User: Which surface of the target, an esterase, does this 68-residue minibinder cover?

Target: MIIYIHGFGGSGEGYKAKAFRNYFQSHNISFLAPSLSYIPELAINTLEELIANFKDVKFIGSSLGGYYALYLARKFCTKAIVINPGLYPYERLKSALGYYACNFYDESHFEWKKEHLEMLKLFDCHQVSNQTLFLLQKGDELLDYQDVYKKFQNPQILLEEGGSHSYEGIESKFELIKSFLFD

Starting binder: MKKDKRELAKIMRKFLASIGLFPDFDDEEILKVYKKMTKEQKKQLKKRVRKYDKENGLSGEVYKLLKE

Predicted starting complex, target first:
């Protein structure tokens, strides 16, 4: 079972989530991309409830979803693919305070609060193992790929020149991702 | 062009981040996101895109992607 974890203000109906779903379903691999609450504790509680009810859960996470995947993979000793992750969201998302953020998939607006930043700190992961593979593109215009090297000792990384925060050409990595998660 | 779409998406993410918005979207979804922006946000984004085209010697190639 694979669970895809989307980023801040995202949805399980995004392009990347759909592309992964189509690929893994065509290989008879169970795949879920839940649309998570913007509230960190509610998002984590949902993911943990899914882990408890499914067998051999593995994670793919992007951006903030990568941050959650690191925490869950560590806590439940399972494999994760982490794509252009935000490693310090409790710092970076301070700039969203005082705004009604928008989810472009359901057109909802939500209030981002200081207590949500404090919740994010509860899920901060300080260690990784070779059960986690980072997919990084140097061209990420929002996040510094070097943060992975600075935060973790001996991280397992596939690093590419160019690209973007959304990870350009993710489809070309699908076979690698499958092999990493199930081999 | 794939490169032009990527550059527009990057400009949009940086602009939205600069005003405290961090919507998770992929490059394929840029027009959907653009249509939901306010008039003022669209105006500011267009200004940034035109500046990008000018600075890179482009004749509005990236800006054309904002046509409806």
């Amino acid at each position: 079972m694979i669970i895809y974890i989307h980023g801040f203000g995202g949805s399980g109906e995004g392009y990347k989530a759909k592309a992964f779903r189509n690929y893994f379903q065509s290989h008879n691999i169970s795949f879920l991309a839940p649309s998570l609450s913007y509230i960190p504790e509610l998002a984590i509680n949902t993911l943990e409830e899914l882990i408890a009810n499914f067998k051999d859960v593995k994670f793919i996470g992007s951006s903030l979803g990568g941050y959650y995947a690191l925490y869950l993979a560590r806590k439940f000793c399972t494999k994760a693919i982490v794509i252009n992750p935000g490693l310090y969201p409790y710092e970076r998302l301070k700039s969203a305070l005082g705004y009604y953020a928008c989810n472009f998939y359901d057109e909802s607006h939500f209030e981002w609060k200081k207590e949500h930043l404090e919740m994010l700190k509860l899920f901060d992961c300080h260690q990784v193992s070779n059960q986690t593979l980072f997919l990084l593109q140097k061209g990420d215009e929002l996040l510094d790929y070097q943060d992975v090297y600075k935060k973790f000792q001996n991280p397992q990384i596939l690093l590419e020149e160019g690209g973007s925060h959304s990870y350009e050409g993710i489809e070309s990595k699908f076979e690698l991702i499958k092999s990493f998660l199930f081999d | 062009m794939k490169k032009d779409k990527r550059e527009l998406a990057k400009i949009m993410r940086k602009f939205l981040a600069s005003i405290g918005l961090f919507p998770d979207f992929d490059d394929e979804e840029i027009l959907k996101v653009y249509k939901k922006m306010t008039k003022e946000q669209k105006k500011q984004l267009k200004k940034r895109v035109r500046k990008y085209d000018k600075e890179n010697g482009l004749s509005g190639e990236v800006y054309k992607l904002l046509k409806e």

Advisor: Mostly loops. Binder helix 1 faces target Glu141 and Glu168, the following loop crosses target Gly7, Phe8 and Lys16, and helix 2 meets target Phe104 and Tyr105. All structures and binding effects here come from computation, not measurement. Each mutant is compared with the baseline, the best design so far.

User: Would Arg6→Gln with Lys32→Met likely compromise the binder's hold?

Advisor: Unlikely; the hold is predicted to tighten. In helix 1, Gln6 trades a salt bridge with target Glu168 for a hydrogen bond. In helix 2, Lys32 has no steady partner, whereas Met32 rests against target Phe104 and Tyr105. Methionine plausibly suits these aromatic rings, though neither replacement is tested alone. Both enter the baseline.

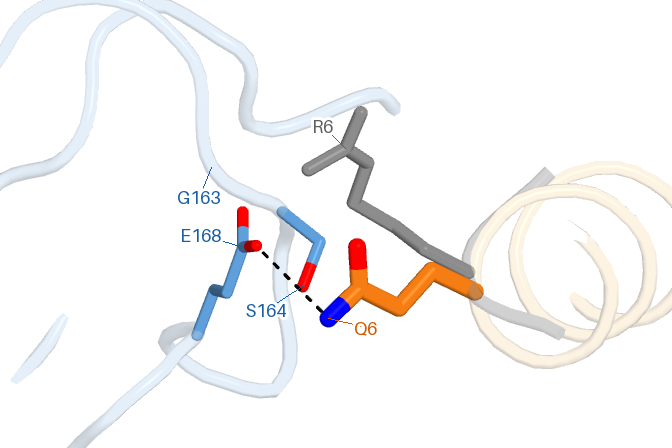
Arg6→Gln near target Glu168, with the old side chain gray, the new one orange and target residues blue. Only one of the repeated predictions is pictured each time, with dashes for its possible hydrogen bonds; some don't hold up in repeat predictions, and the text doesn't count them.

User: Is binding gained or reduced with Asp24→Glu and Asp26→Tyr?

Advisor: Greatly reduced, in the prediction. In the binder's loop, Glu24 reaches target Tyr4 but loses the backbone hydrogen bond to target Phe8. Tyr26 gives up aspartate's salt bridge and hydrogen bond to target Lys16. The larger side chains may fit this polar site poorly.

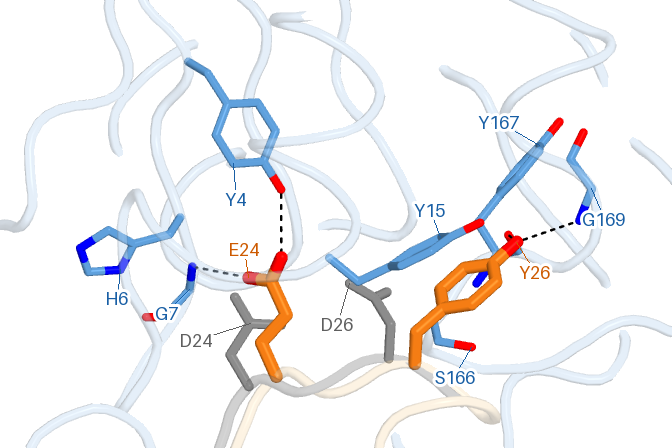
Asp24→Glu and Asp26→Tyr near target Tyr4, Gly7 and Tyr15.

User: Is binding preserved with Lys10→Phe, Ile19→Leu, Glu28→Leu and Val33→Glu?

Advisor: No, predicted binding falls sharply, and the mutant cannot be placed reliably. Phenylalanine lacks the amine with which Lys10 can bond to the backbone of target Gly139 and Gly163, and Glu33 puts charge where valine touches target Phe104. Either might hurt.

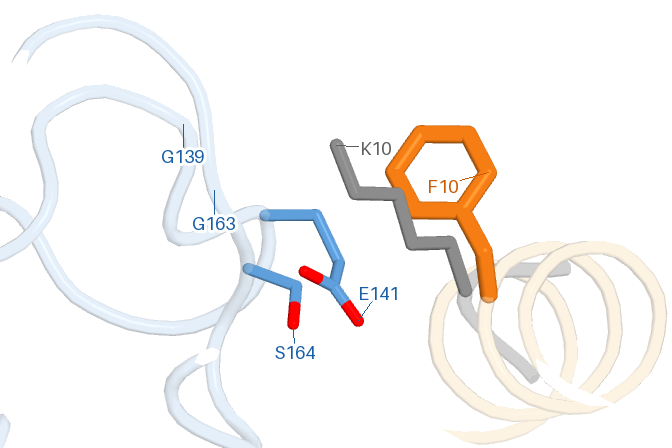
Lys10→Phe near target Gly139, Glu141 and Gly163.

User: What is the expected outcome of Gln6→Val with Arg13→Tyr?

Advisor: Binding is expected to diminish greatly. Both helix 1 positions still touch the target, but Val6 loses the hydrogen bond to target Glu168, and Tyr13 loses arginine's salt bridge to target Glu141 and hydrogen bond to target Ser166. Packing alone seems a poor substitute on this acidic patch.

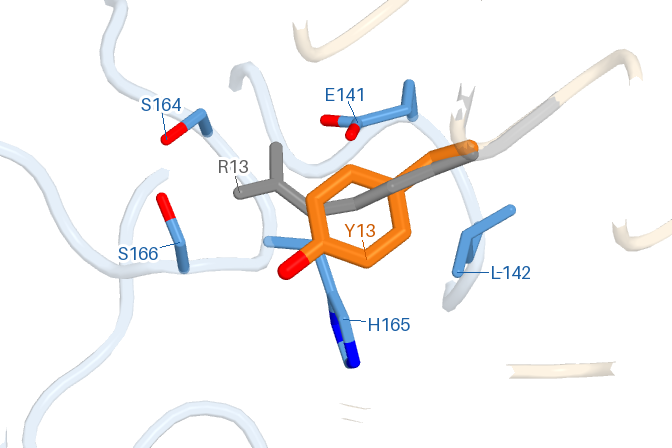
Arg13→Tyr near target Glu141, Leu142 and His165.

User: Claim: the mutant with Lys10→Glu and Lys36→Ile binds better than the baseline. Agree or disagree?

Advisor: Disagree; it is predicted to bind far worse, with no dependable placement. Judging from the baseline, Glu10 would bring negative charge toward target Glu141, while Ile36 in helix 2 could not keep lysine's salt bridge to target Glu107.

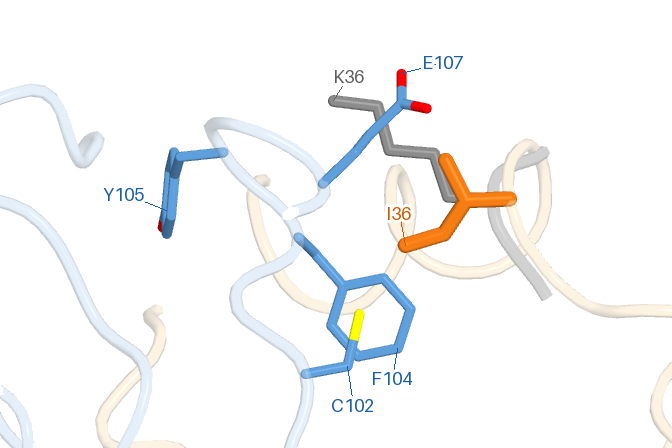
Lys36→Ile, laid onto the baseline pose, near target Phe104 and Glu107.

User: Are Phe25→Met and Asp26→Glu harmful or helpful to the complex?

Advisor: Very harmful, as modelled. Met25 settles against target Phe104 and Tyr105, where phenylalanine makes little contact. Glu26 keeps the salt bridge to target Lys16 but loses the hydrogen bond to its backbone, and binder Arg13 lets go of target Ser166. Length may matter as well as charge in this loop.

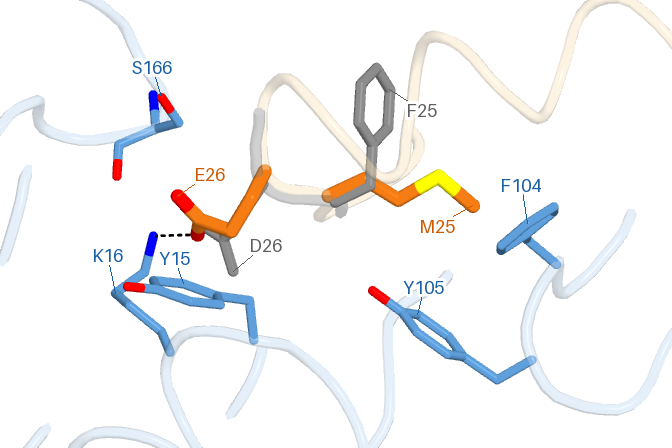
Phe25→Met and Asp26→Glu near target Lys16, Phe104 and Tyr105.

User: Would Asp24→Met with Asp26→Ser likely compromise the hold?

Advisor: Yes, the predicted hold is much weaker. Met24 lies against target Gly7, Ser63 and His165 without any of Asp24's hydrogen bonds. Ser26 still touches target Tyr15 but loses target Lys16. The missing polar links probably outweigh the new packing.

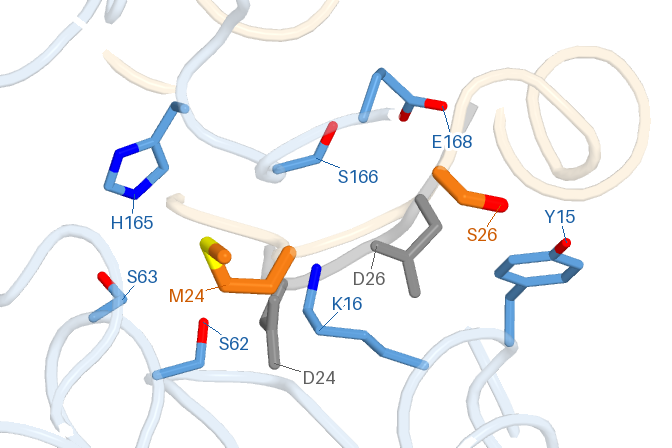
Asp24→Met and Asp26→Ser near target Tyr15, Lys16, Ser63 and His165.

User: Is binding gained or reduced with Phe22→Pro, Glu29→Asp, Lys36→Arg and Arg48→Ala?

Advisor: Gained, by prediction. In the loop, Pro22 keeps target Phe8 but leaves target Arg92, Leu93 and Ala96 for Gly9 and Cys102. Asp29 retains glutamate's hydrogen bonds with less packing. Arg36 keeps the bridge to target Glu107 and adds a hydrogen bond to the backbone of target Tyr105. Position 48, in helix 3, has no lasting contact either way. A stiffer loop and arginine's extra donors may help, but their effects cannot be separated. All four join the baseline.

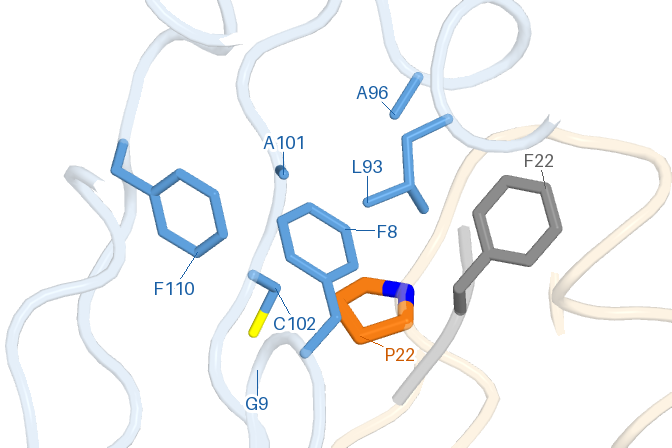
Phe22→Pro near target Phe8, Gly9 and Cys102.

User: Is binding preserved with Gln6→Asn and Pro23→Ala?

Advisor: Yes, predicted binding is essentially preserved. Asn6 restores a hydrogen bond to target Glu168 that Gln6 lacks in the current baseline, while Ala23 only grazes target Leu142, on which proline rests. Gain and loss may cancel, and the baseline stays.

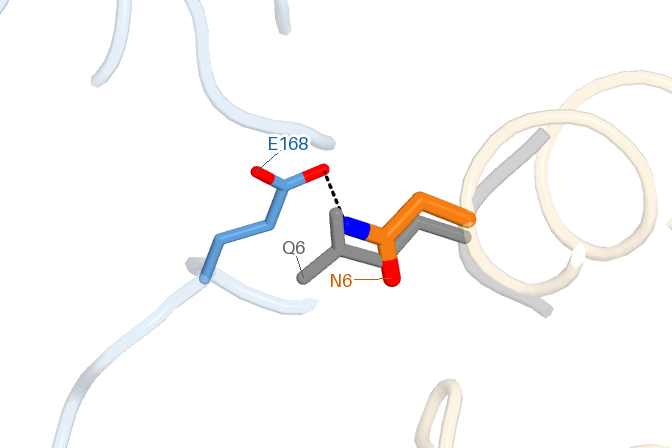
Gln6→Asn beside target Glu168.

User: What outcome is expected from Asp26→Trp with Asp27→Glu?

Advisor: Much weaker binding is expected. Trp26 loses the salt bridge to target Lys16 and the hydrogen bonds to the target backbone at Tyr15 and Lys16. Glu27, in helix 2, forms its own bridge to that lysine, which apparently cannot compensate.

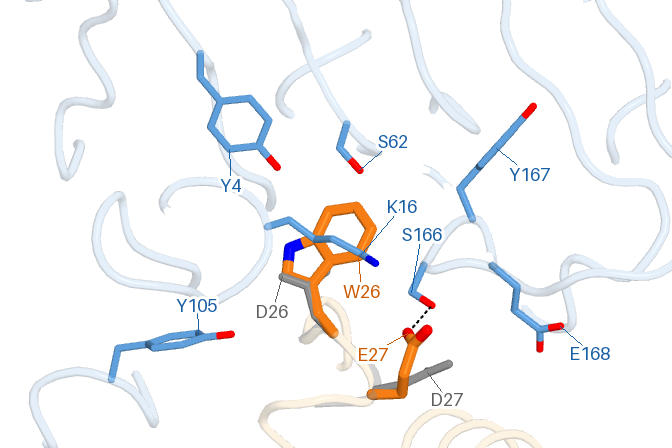
Asp26→Trp and Asp27→Glu near target Lys16 and Ser166.

User: Claim: Arg13→Glu, Leu16→Met, Ala17→Gly and Asp27→Phe make a better binder. Agree or disagree?

Advisor: Disagree; computed binding is far worse, and the new contacts are too uncertain to read. Glu13 would turn the attraction to target Glu141 into repulsion, and Gly17 could loosen helix 1. The mutant also alters Leu16, which touches target Phe104, and Asp27, which bonds to target Ser166, so the cause remains open.

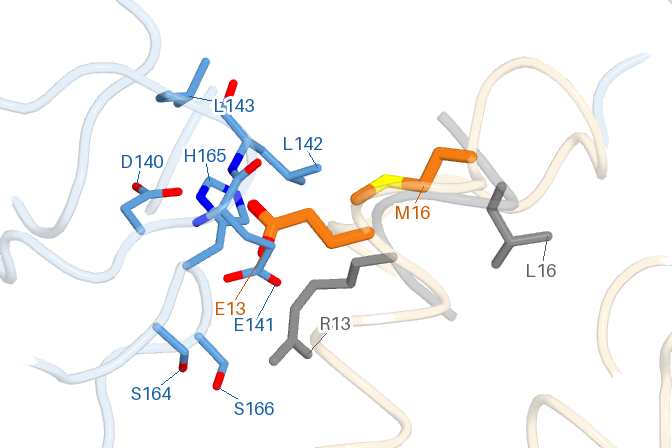
Arg13→Glu and Leu16→Met, laid onto the baseline pose, with target Glu141, Leu142 and His165.

User: Are Lys10→Asp and Asp27→Glu harmful or helpful?

Advisor: Very harmful, in the prediction. Asp10 loses lysine's hydrogen bonds to target Gly139 and Gly163 and sits close to target Glu141, probably repelling it. Glu27 also loses aspartate's hydrogen bond to target Ser166.

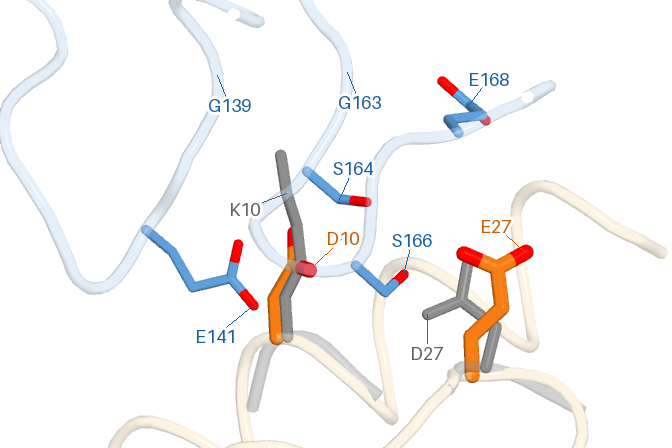
Lys10→Asp and Asp27→Glu near target Glu141 and Ser166.

User: Would Gln6→Asn with Leu21→Gln likely compromise the hold?

Advisor: Unlikely; the modelled hold tightens. Leu21 simply touches target Ala101, whereas Gln21 hydrogen-bonds to the backbone of target Cys102 and lies against target Phe104. Neighboring Pro22 gains target Ala101 and Phe110, and Asn6 bonds to target Glu168. Since the earlier Asn6 mutant is neutral, Gln21 seems the likelier contributor, though Ala23 clouds that comparison. Both replacements enter the baseline.

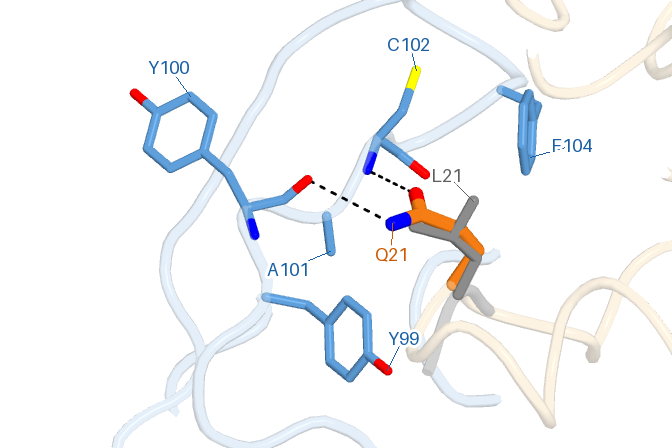
Leu21→Gln near target Ala101, Cys102 and Phe104.

User: Is binding gained or reduced with Lys14→Ile and Asp27→Ala?

Advisor: Neither; predicted binding is about unchanged. In helix 1, Ile14 touches target Glu141 as lysine does. Ala27 loses hydrogen bonds to target Ser164 and Ser166 but removes a negative charge near target Glu168, and binder Arg13 picks up a bond to that Ser166. These changes may balance, and neither replacement is kept.

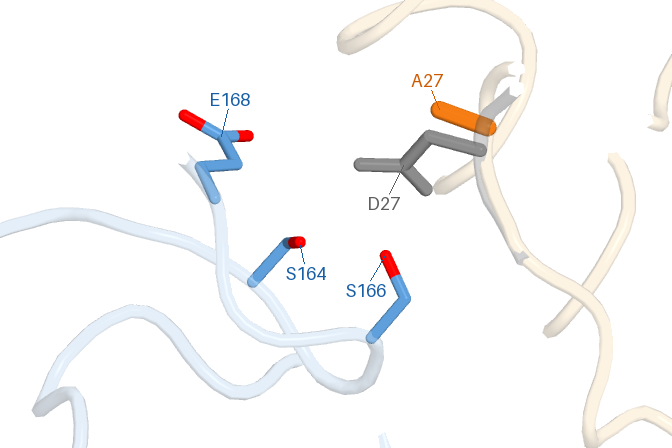
Asp27→Ala near target Ser164, Ser166 and Glu168.

User: Is binding preserved with Lys10→Glu, Leu16→Val, Asp29→Asn and Arg36→Gln?

Advisor: No, it is predicted to drop steeply, and no trustworthy arrangement emerges. An acid again replaces the lysine near target Glu141, and Gln36 cannot form a salt bridge with target Glu107. Val16 and Asn29 might also disturb contacts with target Phe104 and Tyr105, respectively.

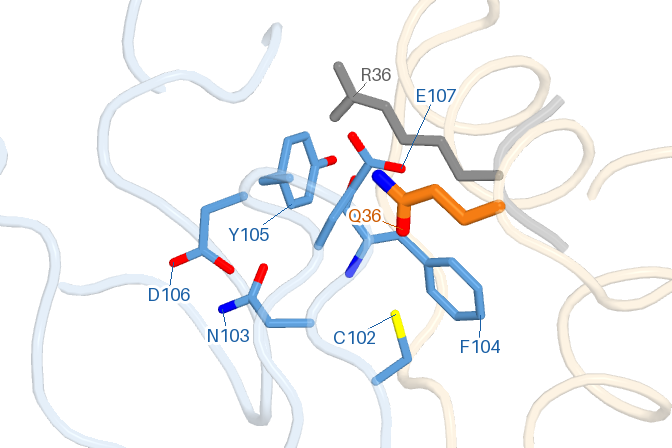
Arg36→Gln, laid onto the baseline pose, near target Phe104, Tyr105 and Glu107.

User: What is the expected outcome of Lys10→His with Met37→Leu?

Advisor: Binding is expected to stay about the same. His10 loses the hydrogen bonds to target Gly139 and Gly163 but remains against target Glu141 and Ser164, suggesting those bonds are dispensable. In the loop after helix 2, Leu37 touches target Phe104 as methionine does. The baseline stays.

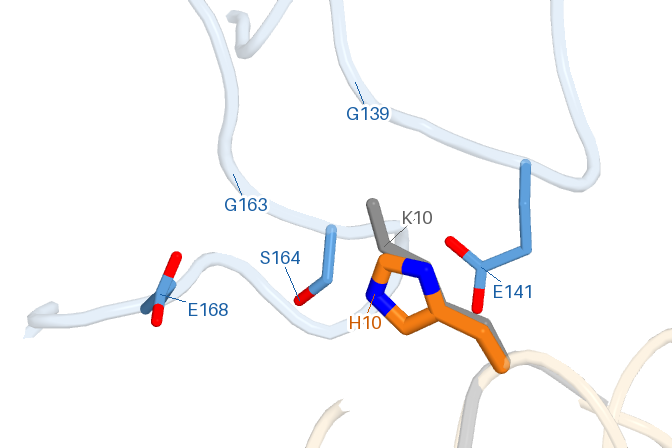
Lys10→His near target Gly139, Glu141 and Ser164.

User: Which design is best overall?

Advisor: The one carrying Arg6→Asn, Leu21→Gln, Phe22→Pro, Glu29→Asp, Lys32→Met, Lys36→Arg and Arg48→Ala. It is predicted to bind far better than the start, with a confidently modelled interface.

Final binder: MKKDKNELAKIMRKFLASIGQPPDFDDEDILMVYKRMTKEQKKQLKKAVRKYDKENGLSGEVYKLLKE

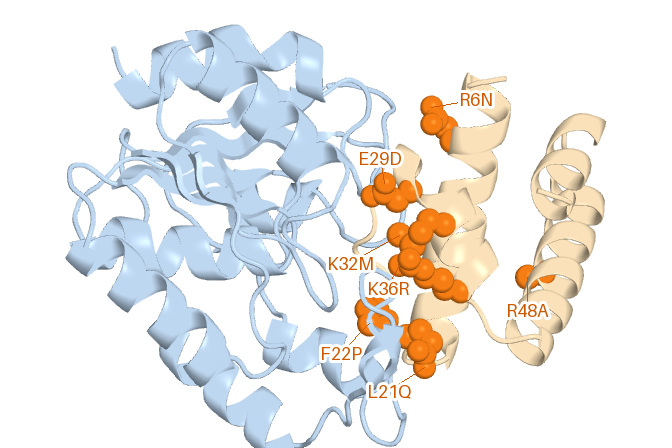
The final complex, with the target pale blue, the binder pale orange and side chains that differ from the start as orange spheres.

User: What does this target want from a binder?

Advisor: Every mutant combines replacements, so individual preferences are inferences. On helix 1, the predictions favor Arg13 paired with target Glu141, lysine or histidine at position 10, and an amide at position 6 facing target Glu168.

In the loop, they favor short acids: Asp24 bonds to target Phe8, Ser63 and His165 in the final model, and Asp26 to target Tyr15 and Lys16. Gln21 and Pro22 suit the surface around target Cys102. On helix 2, they favor nonpolar Met32 against target Phe104 and Tyr105, Asp29 bonding to that tyrosine, and Arg36 bridging to target Glu107. Binder positions 14, 23, 27 and 37 tolerate at least some change.

The predictions argue against acids at binder position 10, removing the positive charge at 13 or 36, and replacing Asp24 or Asp26, even with glutamate.